Researcher: The target is a DUF596 domain-containing protein from Streptomycetaceae: MKDWADDEYCLYVNGGEASDLWAVLADWTQGEDEEEWKKHIPRFARLIACWQPLGFIRVFRSDEWPAYGAGQEVTGEELTELLTDPRSWAYAEEPTQWICVASGDRPISELEEGMCDEGQ

The starting antibody Fv, with its heavy (HC) and light (LC) chains each numbered sequentially, is: VH: QVQLVQSGAEVKKPGSSVKVSCKASGGKFNDYAISWVRQAPGQGLEYLGWINPSSGVAKYNEKFKGRVTITADKSTSTAYMELSSLRSEDTAVYYCARNSDLFRSVIDGLAYWGQGTMVTVSS VL: DVVMTQSPLSLPVTLGQPASISCRSSQSVVKFDGGDLLYWFQQRPGQSPRRLIYKASNRDSGVPDRFSGSGSGTDFTLKISRVEAEDVGVYYCMQTFELLYTFGQGTKLEIK

Computed backbone of the complex, before any changes:
């Protein structure tokens, strides 16, 4: 098993649960403070944007619950727009759409250090 | 105050199915994973699987190989576990349990437990 | 699968004496800074399990301070500094490192 960075593990677990995007933030911060959640959107948006084209994570969107079961997969520029929209990461008691992460088809054991590097 | 209330005891014949319910109150049911655990008389705890009620995705202990189905109904804040092709060794108390308020995912161990549902499988 | 092995399986203790229960995992359960994904439960006779310790060493709210958890990696210990009559029951360790939990076999604590 590879040594996980903490944020990689957090994303991996939420993908296995097919969690909504906000749940990734809630797990990372270990709380329900939405202002604290927002601080970590860029971290997970970058990680998802890297993992998705590599095959390690998938993103689904739907007007009906559950997004993973009923939704359409989001990729490319649509994914970029979704990840940069703060509304995609917000909790709503009565949501109008569901956006989730899910495990990708590529085994996570193939994730290697440096795959997400772009020369910072 | 989080409470998990389960359906009542059941007596079943071998080969039939049982569906146990678990109604959550005092929290946001669709925000927290629900796990199912069983305990045969005089035996230890055995994990069956979990559901994330926000996504509807469930995962199962491989030992049960498709005999277990875990579902959730958001409108009633109720999770269900169905075990099919019952055998005498399936006689056990079945518990539902919820993660704590710290994590919404399954990785935060089972902080709140239901009262248990006795399922007896006999001829 | 992560196998959790407890010892002893039966633990008779005199009231007021300390008790110690060991739990060993077949592989490391360390994840996150400060978070071994290891949990301890108490099940009193006829009751549902009750979580005592989360993430190896943190007591849940309402758990008496005579209970403590320690250890890391693959070796964990639950200690009761002075056993009381209400402590009778079975104690389980559990890991959440994998997406499917596994429990130890249980340790039955009895008063001599």
């Amino acid at each position: 098993m590879k040594d996980w960075a903490d944020d990689e593990y957090c994303l991996y677990v939420n993908g296995g649960e097919a969690s909504d995007l906000w749940a990734v933030l809630a797990d990372w911060t270990q709380g329900e403070d939405e202002e604290e959640w927002k601080k970590h959107i860029p971290r997970f948006a970058r990680l998802i944007a890297c993992w998705q084209p590599l095959g390690f994570i998938r993103v689904f969107r739907s007007d009906e619950w559950p997004a993973y079961g009923a939704g359409q997969e989001v990729t490319g520029e649509e994914l970029t727009e979704l990840l940069t929209d703060p509304r995609s990461w917000a909790y709503a008691e009565e949501p109008t759409q569901w956006i989730c992460v899910a495990s990708g088809d590529r085994p996570i054991s193939e994730l290697e250090e440096g795959m997400c590097d772009e020369g910072q | 105050q989080v409470q998990l209330v389960q359906s009542g005891a059941e007596v079943k014949k071998p080969g039939s199915s049982v569906k146990v319910s678990c109604k959550a109150s005092g929290g946001k049911f669709n925000d927290y994973a629900i796990s199912w655990v069983r305990q045969a008389p005089g035996q230890g705890l055995e994990y069956l699987g979990w559901i994330n009620p926000s996504s509807g995705v469930a995962k199962y202990n491989e030992k049960f190989k498709g005999r277990v189905t875990i579902t959730a109904d958001k409108s009633t804040s109720t999770a269900y576990m169905e075990l099919s092709s019952l055998r005498s060794e399936d006689t056990a108390v079945y518990y539902c349990a919820r993660n704590s308020d710290l994590f919404r995912s399954v990785i935060d161990g089972l902080a709140y437990w239901g009262q248990g549902t006795m399922v007896t499988v006999s001829s | 699968d992560v196998v959790m092995t407890q010892s002893p399986l039966s633990l008779p203790v005199t009231l007021g004496q300390p008790a110690s229960i060991s739990c060993r995992s077949s592989q490391s359960v360390v994840k996150f800074d400060g978070g071994d994904l290891l949990y301890w439960f108490q099940q009193r006779p006829g009751q549902s399990p009750r979580r005592l310790i989360y993430k190896a060493s943190n007591r849940d709210s309402g758990v008496p301070d005579r209970f403590s958890g320690s250890g890391s990696g693959t070796d964990f210990t639950l200690k009761i500094s002075r056993v009381e009559a209400e402590d009778v029951g079975v104690y389980y360790c559990m890991q959440t490192f994998e997406l499917l939990y596994t429990f130890g076999q249980g340790t039955k604590l009895e008063i001599k």

Modeller: All structures and outcomes here are computed predictions, untested by experiment.

Researcher: Does LC Val30Pro improve affinity for the target?

Modeller: Yes, predicted affinity improves. The starting design cannot be placed reliably on the target, whereas this mutant docks with LC Pro30, in CDR-L1, against target Met1 and Trp4. Proline restricts the backbone, so it may steady the loop while offering a nonpolar ring for packing. This becomes the current lead.

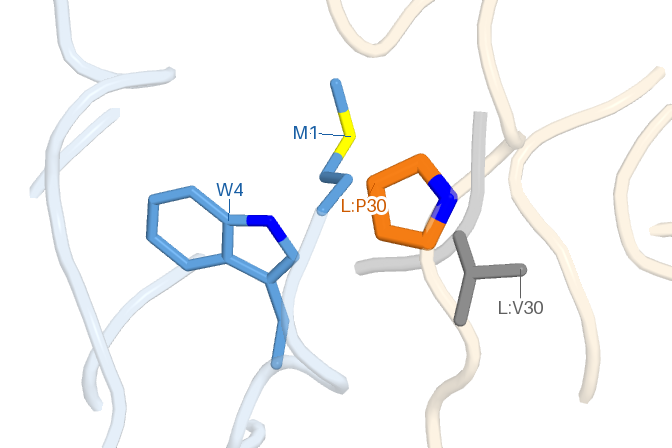
LC Val30Pro near target Met1 and Trp4, with the old side chain in gray overlaid on the new pose, the new one in orange and target residues in blue. Dashes in these pictures mark polar contacts in a single prediction; the discussion ignores those that don't recur across predictions.

Researcher: Which way does affinity move with LC Lys31Arg?

Modeller: Sharply downward, in the prediction. LC Lys31 in CDR-L1 only grazes target Trp4, yet with arginine the binder has no dependable placement. The charge is unchanged, and so faint a contact does not explain the loss.

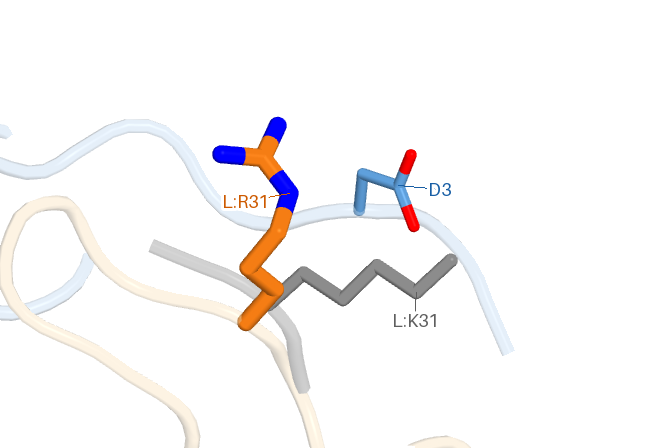
LC Lys31Arg laid onto the earlier pose, beside target Asp3.

Researcher: Rate HC Val106Leu together with LC Thr96Ser: helps, hurts, or neutral?

Modeller: The pair helps predicted binding greatly. In CDR-H3, HC Val106 has no lasting contact, while leucine packs against target Glu17 and makes a backbone hydrogen bond to it. In CDR-L3, LC Ser96 turns threonine's light touch on target Tyr9 into a backbone hydrogen bond.

HC Leu102, Phe103 and Ile107 also gain packing on target Gln30, Asp27 and Cys10 respectively, though HC Val57 loses its packing on target Ala18 and HC Ser105 its backbone bond to target Asp27. CDR-H3 seems to seat more fully, but neither replacement can take the credit alone. Both go into the current lead.

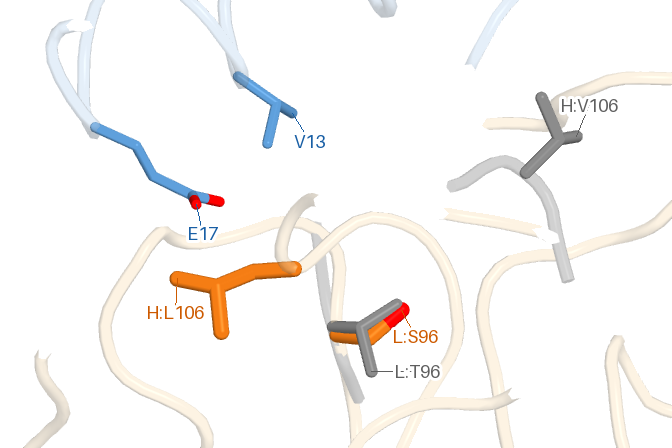
HC Val106Leu and LC Thr96Ser, with target Val13 and Glu17.

Researcher: Does HC Trp50Asn strengthen the binder's hold?

Modeller: No, modelled binding gets much weaker. HC Trp50 in CDR-H2 lies against target Glu17, and asparagine keeps no stable contact. The binder shifts, bringing HC Phe29 onto target Glu32 and LC Ser28 onto target Met1, while LC Phe97 leaves that methionine and HC Arg104 loses its salt bridge to target Glu32. The broad ring probably helps set the binder's orientation.

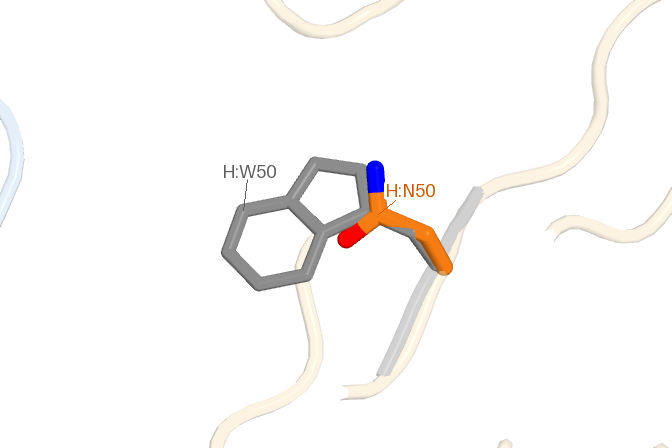
HC Trp50Asn, with no target residue near enough to draw.

Researcher: Predict the consequence of HC Val57Ile plus HC Ile107Val for target engagement.

Modeller: Probably far weaker engagement. In the current lead, HC Val57 in CDR-H2 skims target Gly16, Glu17, Ala18 and Tyr68, while HC Ile107 in CDR-H3 nestles among target Tyr9, Cys10, Val13 and Asp27. The mutant has no convincing docked arrangement. Trimming a well-packed isoleucine could leave a gap, or enlarging the valine could crowd its neighbours, and the two effects cannot be separated.

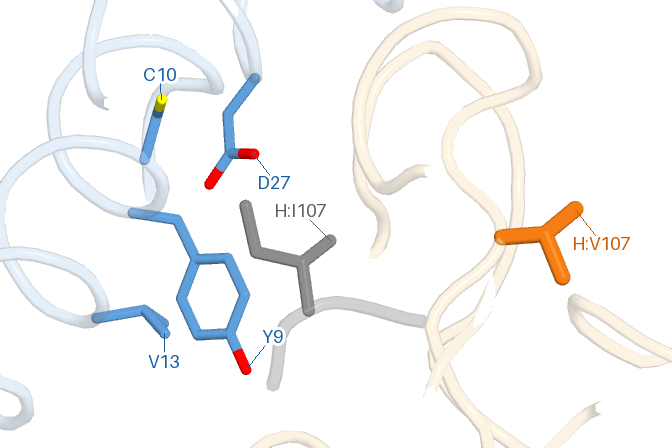
HC Ile107Val laid onto the earlier pose, among target Tyr9, Cys10, Val13 and Asp27.

Researcher: How does the HC Asp31Phe mutant bind compared with the current lead?

Modeller: It is predicted to bind much more weakly. HC Asp31 in CDR-H1 rests on target Trp22, and phenylalanine keeps that contact while adding target Glu32 and Tyr91. However, the HC Arg104 salt bridge to target Glu32 disappears, as do hydrogen bonds from LC Asp33 to target Gln30 and LC Ser96 to target Tyr9. A greasy ring beside the glutamate may disrupt the charge pair, costing more than the packing earns.

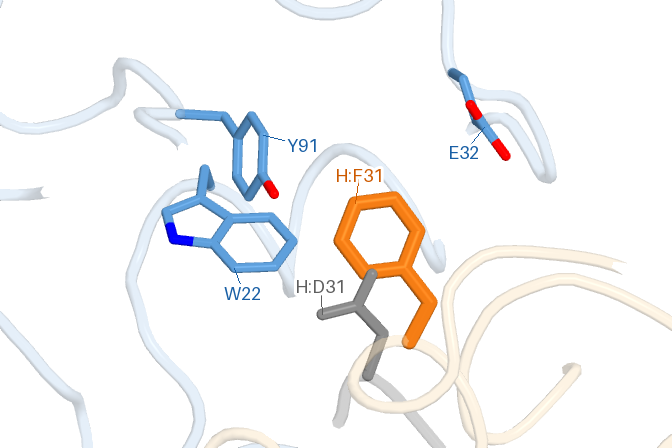
HC Asp31Phe with target Trp22, Glu32 and Tyr91.

Researcher: Does LC Leu37Tyr improve affinity?

Modeller: No, computed affinity drops. Either side chain at this CDR-L1 position packs against target Tyr9. With tyrosine, LC Phe97 trades packing on target Met1 for a backbone hydrogen bond to target Tyr12, and LC Asp33 loses its bond to target Gln30. The larger ring seems to disturb its surroundings without finding a new partner.

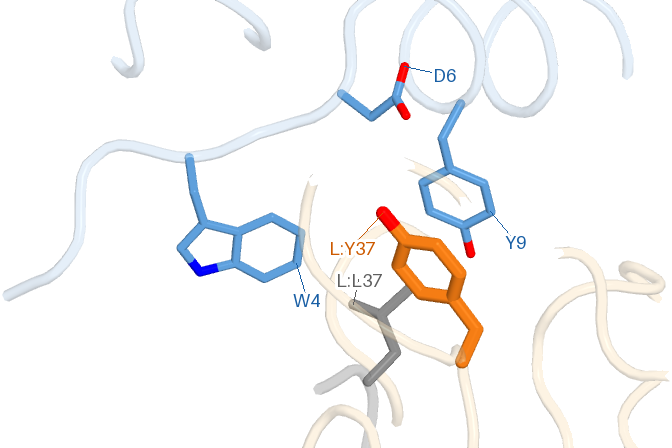
LC Leu37Tyr with target Trp4, Asp6 and Tyr9.

Researcher: In which direction does LC Asp33Lys move affinity?

Modeller: Upward, by prediction. LC Asp33 in CDR-L1 hydrogen-bonds to target Gln30 and has a backbone bond to target Asp6, but that puts two negative charges close together. Lysine gives up the first bond, keeps the second, packs against target Asp6 and Trp28, and hydrogen-bonds to the latter's backbone. Relief of charge repulsion is a likely reason for the gain.

Elsewhere, LC Phe32 moves from target Tyr9 to Trp28, HC Arg104 meets target Ala23, and HC Ser105 regains its backbone bond to target Asp27, while LC Ser96 loses its own to target Tyr9. This mutant becomes the current lead.

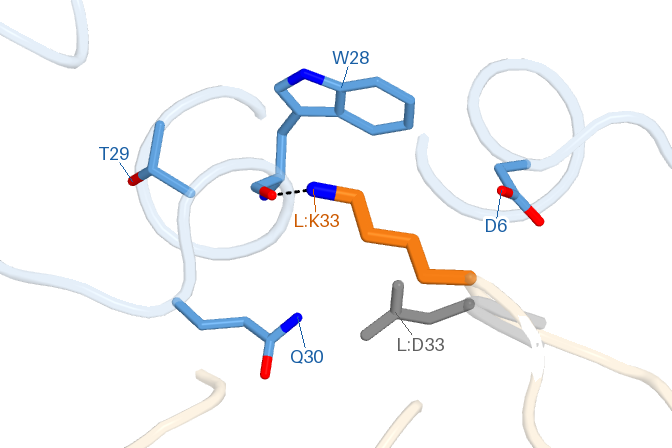
LC Asp33Lys with target Asp6, Trp28, Thr29 and Gln30.

Researcher: Does HC Ser55Asp help, hurt, or make no difference?

Modeller: It hurts expected binding badly. HC Ser55 in CDR-H2 hydrogen-bonds to the backbone of target Glu17 and sits against target Ala18, whereas aspartate only brushes that area. Also lost are the HC Ser54 bond to target Asp20 and the packing of HC Asp31 and Arg104 on target Trp22 and Ala23. Aspartate lacks serine's hydroxyl donor, and the acidic surroundings probably repel it.

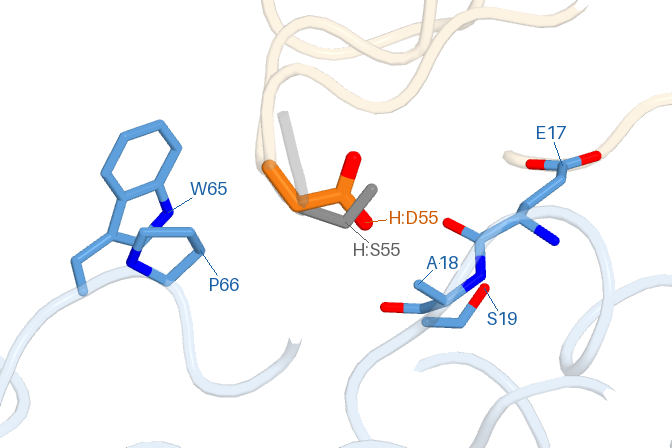
HC Ser55Asp with target Glu17, Ala18, Ser19, Trp65 and Pro66.

Researcher: What do you predict for target engagement with LC Leu99Lys?

Modeller: Probably weaker engagement. LC Leu99 in CDR-L3 covers target Tyr12, Val13 and Gly16, while lysine finds no consistent partner. LC Phe32 also slips from target Trp28 back to Tyr9. A long, charged side chain appears ill suited to this uncharged helical patch, even on an acidic target.

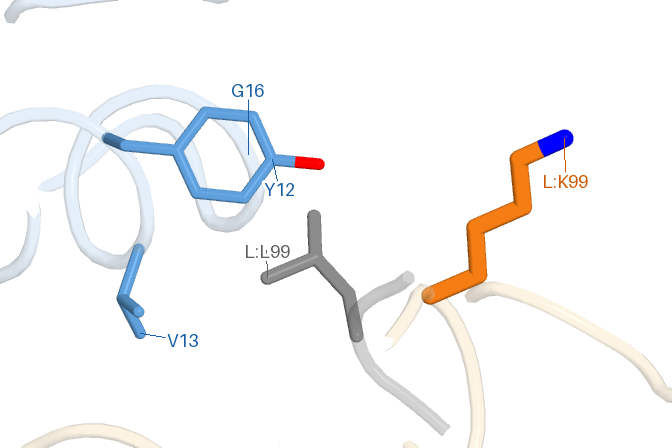
LC Leu99Lys with target Tyr12, Val13 and Gly16.

Researcher: Describe how the mutant with HC Pro53Trp and HC Leu106Lys compares with the current lead.

Modeller: It binds more weakly in the model. HC Trp53 in CDR-H2 merely grazes target Trp65, as proline does, and HC Lys106 keeps leucine's packing and backbone bond with target Glu17.

The differences lie elsewhere. HC Leu102 leaves target Gln30, the HC Arg104 salt bridge breaks, and LC Phe32 swaps target Trp28 for Tyr9. New packing by HC Phe29 on target Glu32 and LC Pro30 on target Trp4 apparently fails to compensate. Neither replacement can be blamed individually.

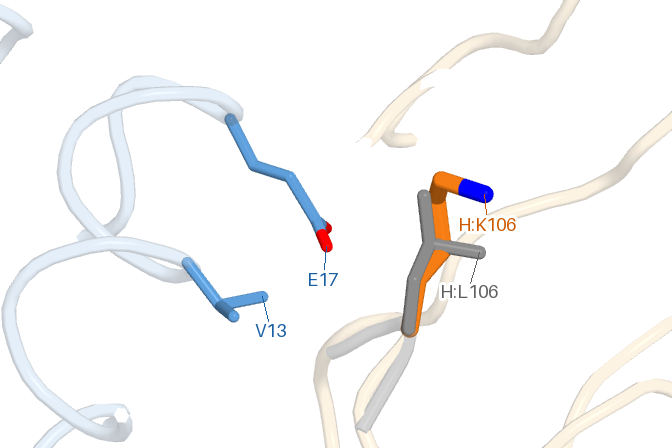
HC Leu106Lys with target Val13 and Glu17.

Researcher: Is affinity improved by LC Leu37Ile?

Modeller: No, predicted affinity is about steady. Isoleucine touches target Tyr9 more lightly than leucine does, but LC Phe32 gains packing on that ring, perhaps making up the difference. The current lead keeps leucine.

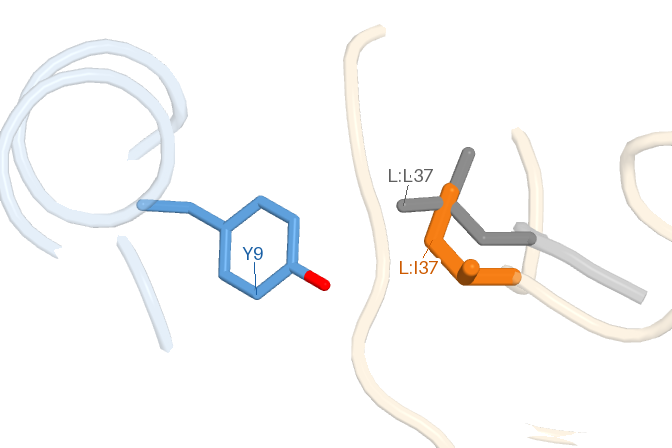
LC Leu37Ile beside target Tyr9.

Researcher: Where does affinity go with LC Leu99Asn?

Modeller: It stays roughly put in the prediction. Of leucine's packing on target Tyr12, Val13 and Gly16, asparagine retains only the valine, but it hydrogen-bonds to that residue's backbone and to target Glu17. Neighbouring LC Glu98 gains a backbone bond to target Tyr9, plus a hydrogen bond and packing with target Tyr12. Polar contacts seem able to replace the lost packing, an exchange lysine does not achieve. The current lead is unchanged.

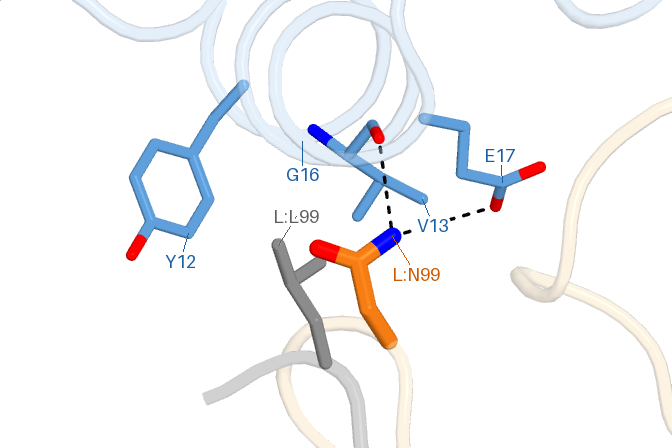
LC Leu99Asn with target Tyr12, Val13, Gly16 and Glu17.

Researcher: Rate HC Asp31Glu: helps, hurts, or neutral?

Modeller: About neutral, as computed. Aspartate's packing on target Trp22 gives way to a hydrogen bond from glutamate to target Tyr91. Unlike phenylalanine, glutamate leaves the HC Arg104 salt bridge intact, which may be why it is tolerated. Aspartate stays.

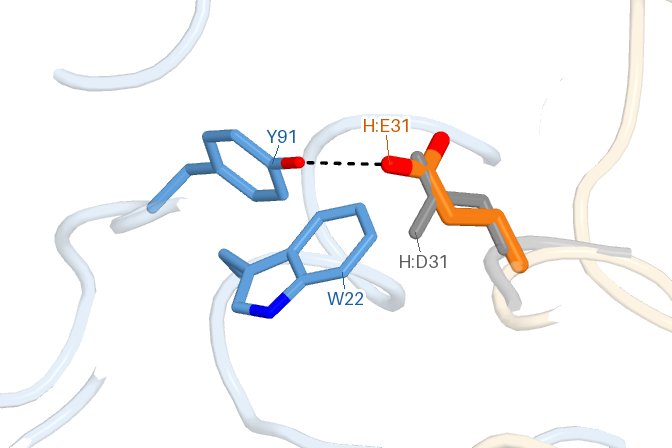
HC Asp31Glu with target Trp22 and Tyr91.

Researcher: Which design is best overall?

Modeller: The one carrying HC Val106Leu with LC Val30Pro, Asp33Lys and Thr96Ser. It has a confidently modelled interface and is predicted to bind far better than the start. Its sequence is: VH: QVQLVQSGAEVKKPGSSVKVSCKASGGKFNDYAISWVRQAPGQGLEYLGWINPSSGVAKYNEKFKGRVTITADKSTSTAYMELSSLRSEDTAVYYCARNSDLFRSLIDGLAYWGQGTMVTVSS VL: DVVMTQSPLSLPVTLGQPASISCRSSQSVPKFKGGDLLYWFQQRPGQSPRRLIYKASNRDSGVPDRFSGSGSGTDFTLKISRVEAEDVGVYYCMQSFELLYTFGQGTKLEIK

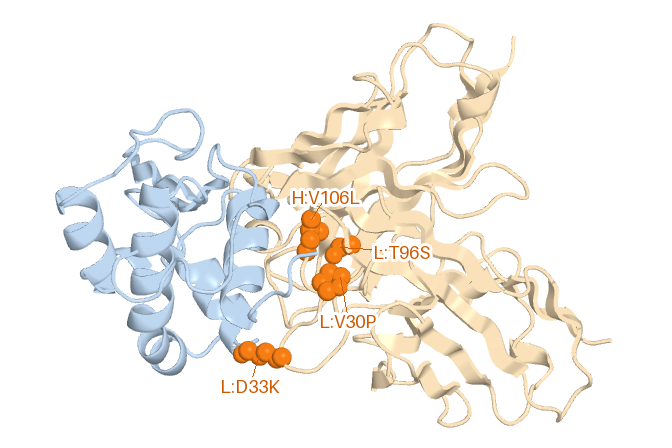
The whole final complex, with the target in pale blue, the binder in pale orange and side chains that differ from the start as orange spheres.

Researcher: What does this target want from a binder?

Modeller: The predictions favor a CDR-H3 that combines nonpolar packing with polar anchors. HC Leu102, Phe103, Leu106 and Ile107 cover target Cys10, Val13, Glu17, Asp27 and Gln30, while HC Ser105 bonds to target Asp27 and HC Arg104 pairs with target Glu32. In CDR-H2, they favor a large aromatic at HC 50 and small, neutral hydrogen bonders at HC 52, 54 and 55, facing target Glu17 and Asp20.

On the light chain, they favor proline at LC 30 and an aliphatic residue at LC 37, both ending up on target Tyr9, to which LC Ser96 hydrogen-bonds. LC Phe32 and a positive LC Lys33 suit target Asp6 and Trp28. LC 99 accepts leucine or asparagine, and HC 31 either acidic residue.

They argue against negative charge at LC 33 or HC 55, lysine at LC 99, arginine at LC 31, and aromatic bulk at HC 31 or LC 37. Be wary of extra packing that comes at the expense of the HC Arg104 salt bridge, since every mutant that loses it is predicted to bind more weakly.